Biochemist: The target is the heavy-metal-associated (HMA) domain of mercuric reductase from Pseudomonas fluorescens, and the binder is an antibody Fv.

Target: MTEITVNGMTCTSCATHVKDALEKIPGVNAAVVSYPESRAQVMADTAVSHNQLLAAIAALGYQGS

Starting Fv: VH: EVQLVESGGDLVKPGGSLKLSCAASRFTFSKYNISWVRQTPDKRLEWVATILYYENLTYYPDSVKGRFTISRDNAKNTLYLQMSSLRSEDTAMYYCARFQMMMFDYWGQGTSVTVSS VL: DVVMTQTPLSLPVSLGDQASISCRSSQSDLDSDGDTFFHWYLQKPGQSPKVLMYKISNRASGVSDRFSGSGSGTDFTLKISRVEAEDLGVYFCSQIWGIPDTFGAGTKLELK

Backbone model:
């Protein structure tokens, strides 16, 4: 499981879009995204890189780390 | 307040090339996604290109893919748009705009590109 | 691809009138509970576009409370309770699902 800080989410819909974007990555099994905690917890195959997760978050205009 | 200033717009012939610049100030340029959005003579707005703060990844719609290249120089706080194989339908006012939290929150004043015989 | 349809394309008004501008999306964000990335931009004469309303009903900084936004699903409305000269210009709607962005054709608010 990979944990990512996601800054810039301002509502529940923000978290849903981040979750959907992460789960579209091949090899991502599930993502739990919390708006109040500014956090994404991602369960993915070992072939999924941290960079792929960060790129998906950045593409939506949020700050992932 | 965020400041974006475009330049480099000109009159060019079809098939020609042109490079636009956008000077950014009053924010940490390297930490933000920046886009080009154009406004055609009929006033319609069309997204043209985005470059991410992350790994300088780039995205384009099909209408310009392969002809336009967005790039950035974070040391100079400058965004670029290299346009080639220009067509009459590329005639527009070109804006740079910051893309954050799924919206275009700040726009420059624009630079005018005319593609005409 | 998402198409945003604005009506009317031209809205002639007198100062002090109420005004209403509609925008319809060809697709619904079914996963959103009323919070969607639907925005209004205003382009005043001779200026670049600026954010007017974001996420349907939130006014951008410095925007008068005469503006209100509403809608859900595919249908969105911007209302101006009393039109003032500073409100004249072209209003664009936009809805974002990811990197590709879509704008309406614009509604020109102009004096009769």
């Amino acid at each position: 499981m990979t944990e990512i800080t996601v800054n810039g989410m301002t509502c529940t819909s923000c978290a849903t879009h981040v979750k959907d974007a992460l789960e579209k990555i091949p090899g991502v099994n599930a993502a739990v995204v919390s708006y109040p905690e500014s956090r994404a917890q991602v369960m993915a195959d070992t072939a999924v890189s941290h960079n792929q997760l960060l790129a998906a978050i950045a593409a939506l205009g949020y700050q992932g780390s | 307040e965020v400041q974006l200033v475009e330049s480099g717009g000109d009159l060019v012939k079809p098939g020609g090339s042109l490079k636009l610049s956008c000077a950014a100030s009053r924010f940490t340029f390297s930490k933000y996604n920046i886009s080009w959005v154009r406004q055609t003579p009929d006033k319609r707005l069309e997204w043209v290109a985005t470059i991410l703060y992350y790994e300088n990844l780039t995205y384009y719609p099909d209408s310009v893919k392969g002809r336009f290249t967005i790039s950035r120089d974070n040391a100079k706080n400058t965004l670029y748009l290299q346009m080639s194989s220009l067509r009459s339908e590329d005639t527009a006012m070109y804006y740079c705009a910051r893309f954050q939290m799924m919206m275009f929150d700040y726009w420059g004043q624009g630079t005018s590109v005319t593609v005409s015989s | 691809d998402v198409v945003m349809t604005q009506t009317p394309l031209s809205l002639p008004v007198s100062l002090g009138d109420q005004a209403s501008i509609s925008c319809r999306s060809s697709q619904s964000d079914l996963d959103s509970d009323g919070d969607t990335f639907f925005h209004w931009y205003l382009q005043k004469p001779g200026q670049s576009p600026k954010v007017l309303m974001y996420k349907i009903s939130n006014r951008a900084s410095g925007v008068s409370d005469r503006f209100s936004g509403s809608g859900s699903g595919t249908d969105f409305t911007l209302k101006i309770s009393r039109v003032e000269a500073e409100d004249l210009g072209v209003y664009f709607c936009s809805q974002i699902w990811g990197i590709p962005d879509t704008f309406g054709a614009g509604t020109k608010l102009e004096l009769k």

Where is the site?

Structural biologist: It spans the helices, adjoining loops and the end of a strand. Structures and binding effects here are computed, not measured. Numbering runs sequentially along each chain, not by an antibody scheme. Each mutant is compared with the template, the best design so far, and only improvements carry forward.

Biochemist: What happens with heavy Y53F, heavy Y54S and light I99V together?

Structural biologist: The starting Fv has no reliable pose, so its contacts are unknown. These edits are predicted to diminish binding. The mutant does not settle either, leaving no contacts to explain why.

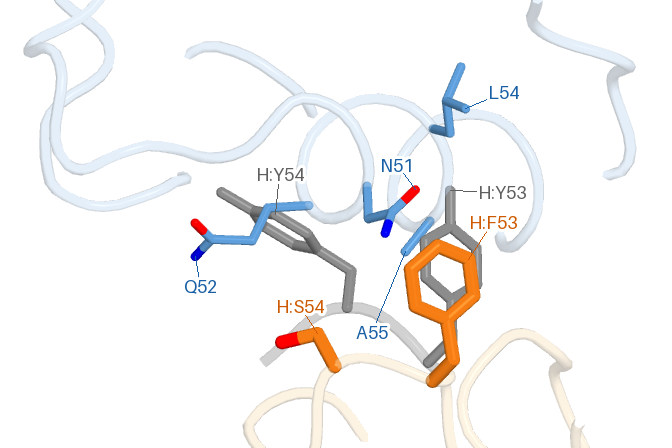
Heavy Y53F and Y54S near target Asn51, Leu54 and Ala55, with the old binder laid onto the new pose (old side chains gray, new orange, target blue). Only one of the repeated predictions is pictured each time, with dashes for its possible hydrogen bonds; the description keeps to bonds found in a majority of the models.

Biochemist: And heavy Y54V, heavy M101Q and light F37M?

Structural biologist: From the same unplaced start, the modelled interface improves greatly, making this the template. Heavy Val54, in CDR-H2, rests on target Leu54, Ala55 and Ala58. Heavy Gln101, in CDR-H3, hydrogen-bonds to the backbone of target Gly8, pairs backbones with Gly61 and touches Tyr62. Light Met37, in CDR-L1, meets target Cys14. No single edit can take the credit.

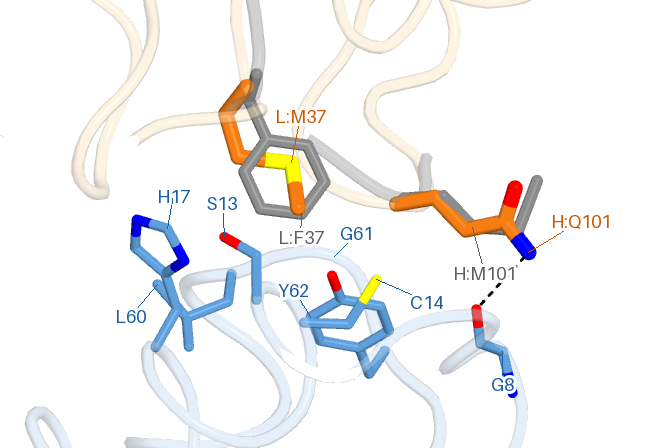
Heavy M101Q and light F37M with target Gly8, Cys14, Gly61 and Tyr62.

Biochemist: What about light D35G?

Structural biologist: This CDR-L1 aspartate has no consistent target contact. Predicted binding is essentially unchanged. Glycine only grazes target Ser13 and His17, so little seems gained or lost.

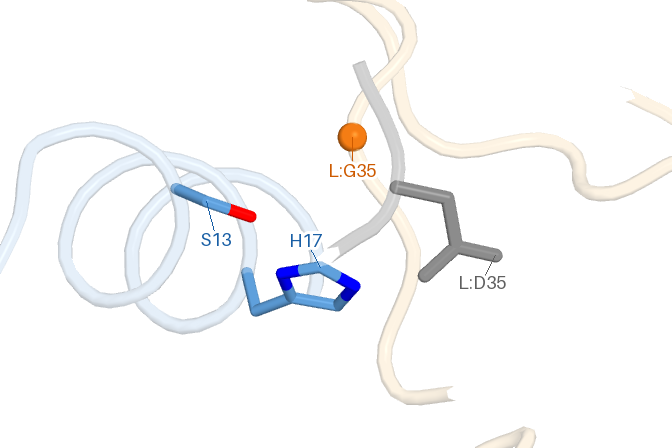
Light D35G beside target Ser13 and His17.

Biochemist: Heavy L52I?

Structural biologist: Leu52, in CDR-H2, lies against target Ala58 and Ala59. The modelled interface holds level. Isoleucine touches target Ala55 instead, and heavy Phe99 leaves target Gly61. Either hydrophobic isomer apparently suits these alanines.

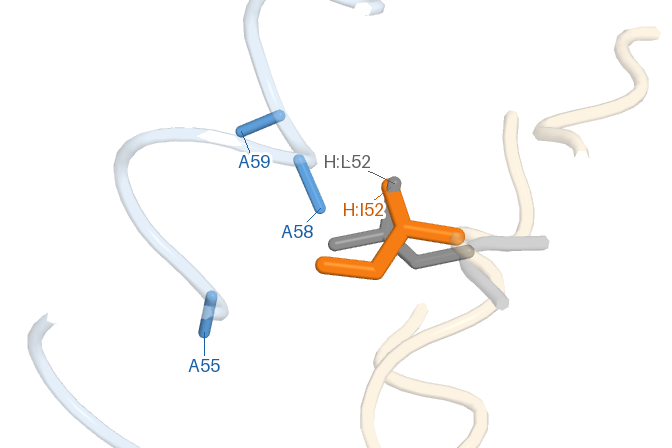
Heavy L52I with target Ala55, Ala58 and Ala59.

Biochemist: How does heavy E55W fare?

Structural biologist: Glu55 touches and hydrogen-bonds to target Asn51. The edit makes little predicted difference. Tryptophan covers target Asn51, Leu54 and Ala55, while heavy Val54 loses target Leu54. The added packing may merely offset the losses.

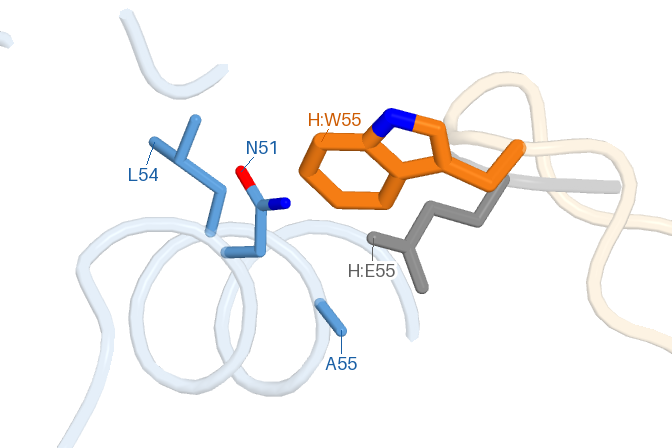
Heavy E55W with target Asn51, Leu54 and Ala55.

Biochemist: And heavy V54S?

Structural biologist: Valine sits on target Leu54, Ala55 and Ala58. With serine, the modelled interface deteriorates. It only brushes those residues, and heavy Phe99 loses target Gly61. A small polar side chain probably covers this nonpolar patch poorly.

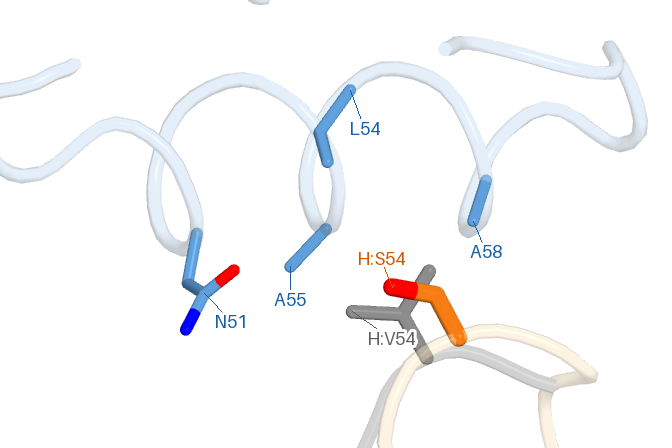
Heavy V54S facing target Leu54, Ala55 and Ala58.

Biochemist: What does heavy Y53N do?

Structural biologist: Tyr53 lies against target Ala58 and Gln63 and hydrogen-bonds to the backbone of Tyr62 and Gly64. The edit is predicted to diminish binding sharply, and no dependable pose remains. Asparagine likely cannot span from helix to strand as the ring and its hydroxyl do.

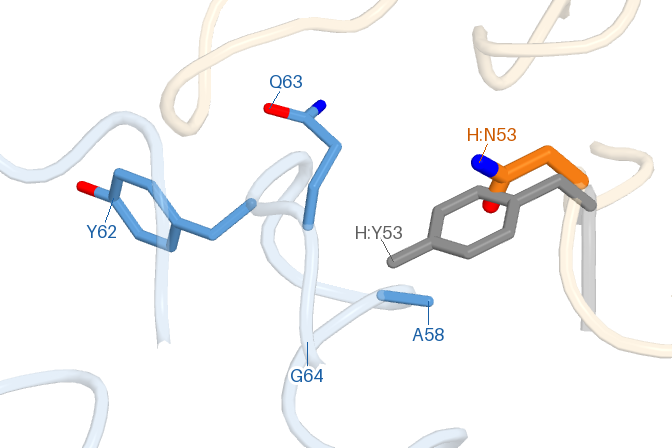
Heavy Y53N with target Ala58, Tyr62, Gln63 and Gly64.

Biochemist: Heavy Q101H?

Structural biologist: Gln101 bonds to the backbones of target Gly8 and Gly61 and packs against Gly8 and Tyr62. The modelled interface deteriorates badly. Histidine keeps the packing and the Gly61 pairing but loses the Gly8 bond, and heavy Gln100 loses its bonds to target Gly61 and Gln63. A rigid ring may fit less well than a flexible amide.

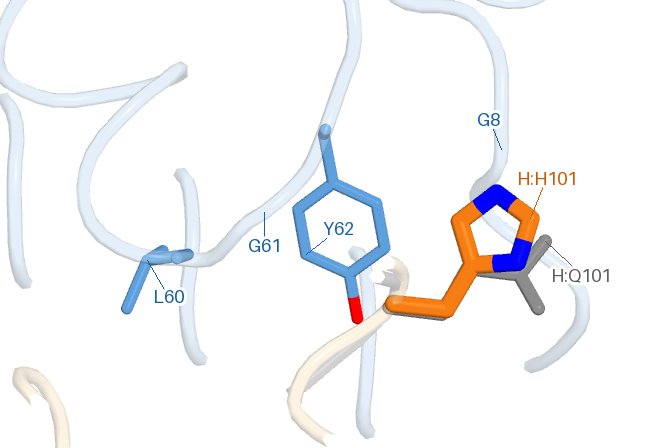
Heavy Q101H with target Gly8, Gly61 and Tyr62.

Biochemist: What about heavy N33S?

Structural biologist: Asn33, in CDR-H1, hydrogen-bonds to the backbone of target Ala58. The edit is predicted to boost binding and joins the template. Serine keeps that bond, and heavy Leu52 gains target Ala55. Perhaps the smaller donor lets the helix nestle closer.

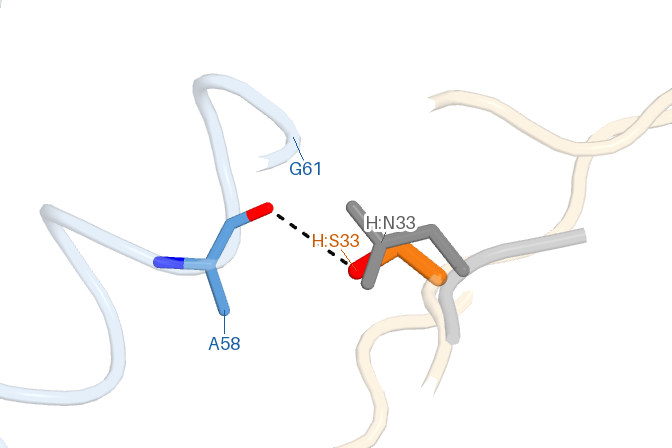
Heavy N33S near target Ala58 and Gly61.

Biochemist: Suppose heavy V54Y, heavy M102R and light D35S are combined?

Structural biologist: Heavy Val54 covers its helical patch, and light Asp35 now touches target Ser13. Heavy Met102 lies against target His17, Leu60 and Tyr62, pairing backbones with Leu60. The modelled interface deteriorates severely, and the pose becomes uncertain. Tyrosine's bulk or arginine's charge in a largely nonpolar spot could be responsible, but the edits cannot be separated.

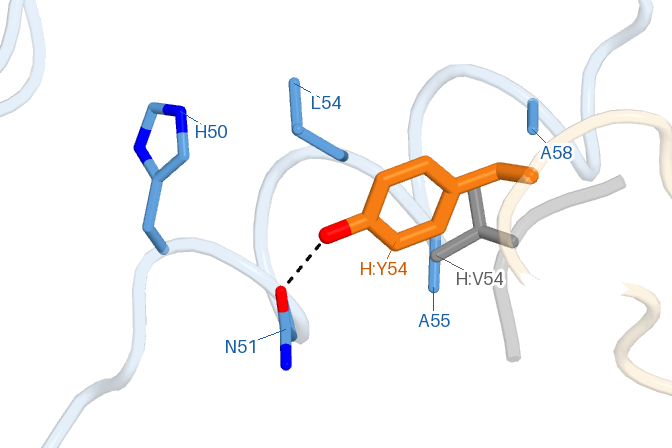
Heavy V54Y with target Asn51, Leu54, Ala55 and Ala58.

Biochemist: And heavy Q100A?

Structural biologist: Gln100 hydrogen-bonds to target Gln63 and the Gly61 backbone. The modelled interface improves, so the template takes this edit. Alanine only skims target Gly61, heavy Tyr53 loses target Gln63, and heavy Gln101 loses target Gly8. The contacts do not explain the gain. They do suggest that those lost bonds alone cannot account for the Q101H result.

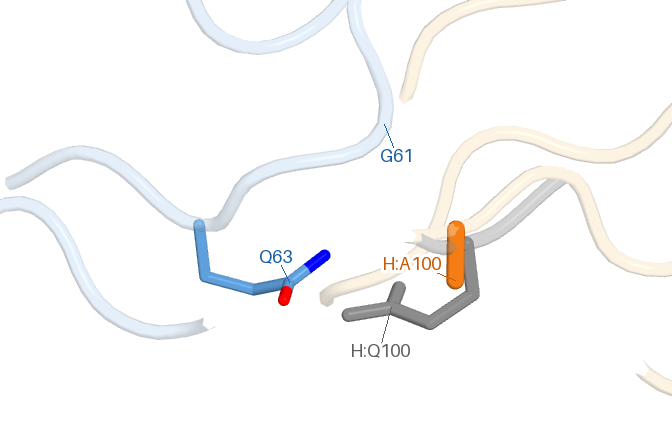
Heavy Q100A beside target Gly61 and Gln63.

Biochemist: What does light D35G do on this template?

Structural biologist: Here Asp35 touches and hydrogen-bonds to target Ser13. Predicted binding again stays about the same. Glycine makes no lasting contact, so that bond appears to be worth little.

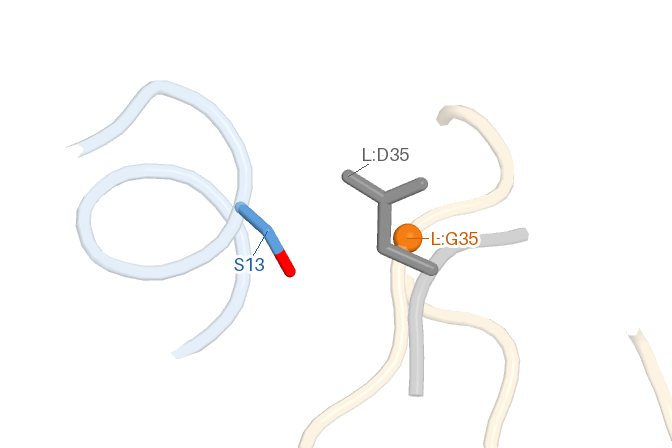
Light D35G near target Ser13.

Biochemist: Heavy V54L?

Structural biologist: Valine still contacts target Leu54, Ala55 and Ala58. Leucine is predicted to diminish binding greatly. It keeps the first two but misses Ala58. Heavy Leu52 loses target Ala55 and heavy Glu55 loses target Asn51, though heavy Tyr53 regains target Gln63. The longer side chain probably displaces the loop, so shape seems to matter alongside hydrophobicity.

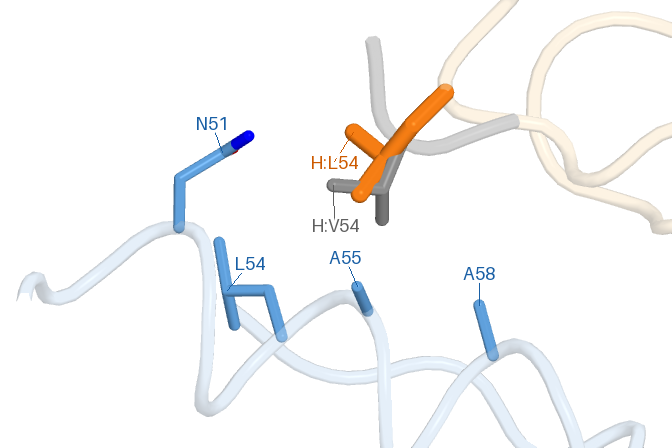
Heavy V54L with target Asn51, Leu54, Ala55 and Ala58.

Biochemist: How about heavy M102I?

Structural biologist: Methionine reaches target His17, Leu60 and Tyr62. The modelled interface deteriorates markedly. Isoleucine retains only the packing and backbone bond with Leu60. Shorter and branched, it likely cannot extend to the two rings.

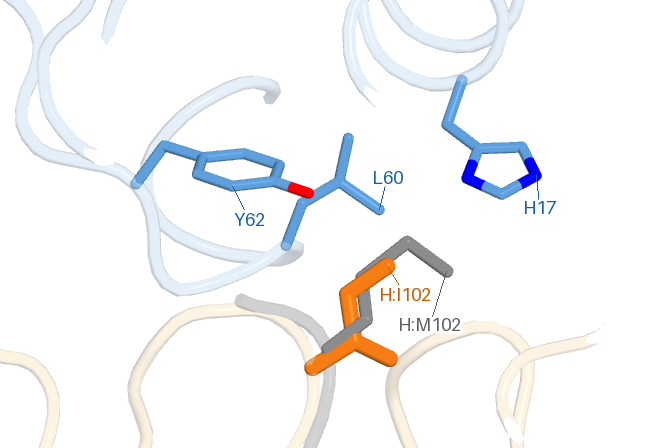
Heavy M102I with target His17, Leu60 and Tyr62.

Biochemist: And light T36P?

Structural biologist: Thr36, in CDR-L1, has no regular contact with the target. The edit is predicted to boost binding and enters the template. Proline stays off the target too, but the light Asp35 backbone gains a bond to target His17, while light Asp33 loses one to target Thr16. Proline may act indirectly, by stiffening the loop in a useful shape.

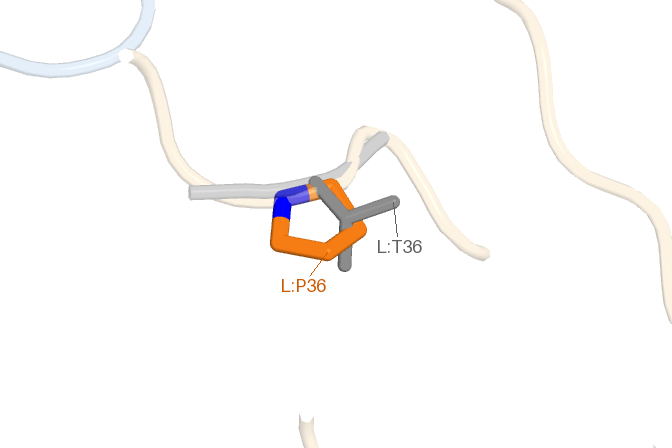
Light T36P, with no target residue close enough to draw.

Biochemist: What happens with heavy Y53R?

Structural biologist: Tyrosine rests on target Ala58 and bonds to the Tyr62 and Gly64 backbone. The modelled interface deteriorates steeply, leaving no trustworthy pose. Arginine has length and donors, but presumably cannot replace the rigid ring and precisely placed hydroxyl.

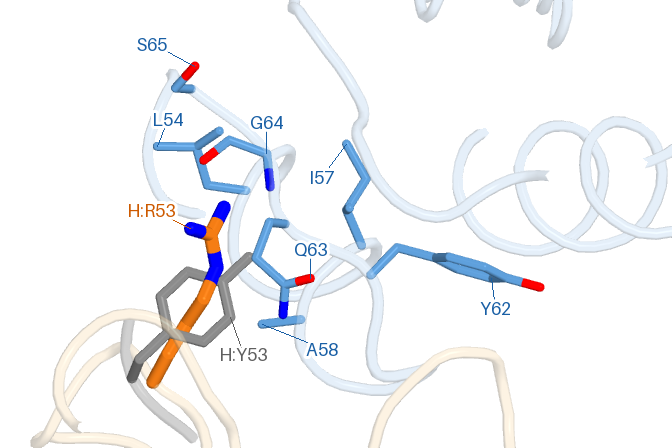
Heavy Y53R laid onto the earlier design's pose, with target Ala58, Tyr62 and Gly64.

Biochemist: Heavy S33D?

Structural biologist: Serine hydrogen-bonds to the backbone of target Ala58. Aspartate is predicted to diminish binding drastically, and the Fv can no longer be placed reliably. Unlike serine or asparagine, a carboxylate cannot donate to a backbone carbonyl, and burying its charge is probably costly.

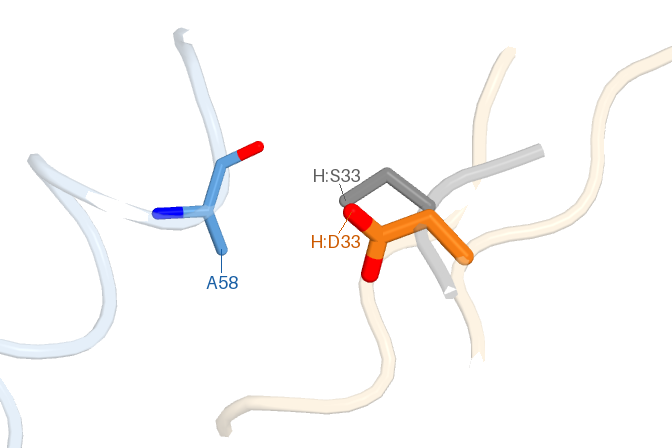
Heavy S33D near target Ala58.

Biochemist: And heavy Y32R?

Structural biologist: Tyr32, in CDR-H1, leans on target Gln63. The modelled interface deteriorates substantially. Arginine still touches Gln63, so the contacts offer no clear reason.

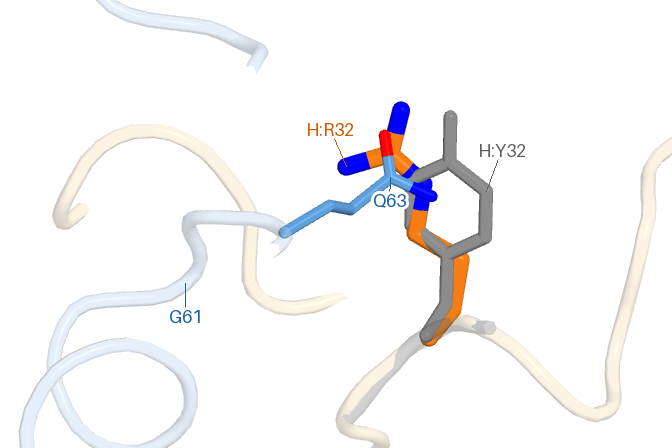
Heavy Y32R with target Gly61 and Gln63.

Biochemist: Which design is best overall?

Structural biologist: The template carrying heavy N33S, Y54V, Q100A and M101Q with light T36P and F37M. It has a confident pose, and its modelled interface is greatly improved over the start.

Final Fv: VH: EVQLVESGGDLVKPGGSLKLSCAASRFTFSKYSISWVRQTPDKRLEWVATILYVENLTYYPDSVKGRFTISRDNAKNTLYLQMSSLRSEDTAMYYCARFAQMMFDYWGQGTSVTVSS VL: DVVMTQTPLSLPVSLGDQASISCRSSQSDLDSDGDPMFHWYLQKPGQSPKVLMYKISNRASGVSDRFSGSGSGTDFTLKISRVEAEDLGVYFCSQIWGIPDTFGAGTKLELK

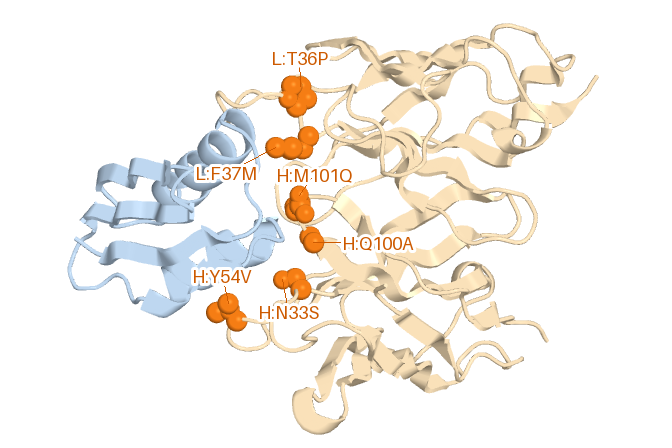
The final complex, target pale blue and binder pale orange, with side chains that differ from the start as orange spheres.

Biochemist: So what does this target want from a binder?

Structural biologist: The predictions favor close nonpolar packing on the helix from target Leu54 to Leu60, plus hydrogen bonds to nearby backbone. In the heavy chain, that means a compact valine at 54, leucine or isoleucine at 52, tyrosine at 53 and a small neutral donor at 33. They also favor heavy Tyr32, a small residue at heavy 100, Gln101 pairing with target Gly61, and a long, unbranched Met102 reaching target His17 and Tyr62.

In the light chain, Ser32, Met37 and Trp97 gather around target His17, though none is tested alone, and proline is favored at 36. Light 35 and heavy 55 tolerate the substitutions tried singly.

The predictions argue against larger or polar residues at heavy 54, a negative charge at heavy 33, histidine at heavy 101, isoleucine at heavy 102 and replacing the tyrosines at heavy 32 and 53.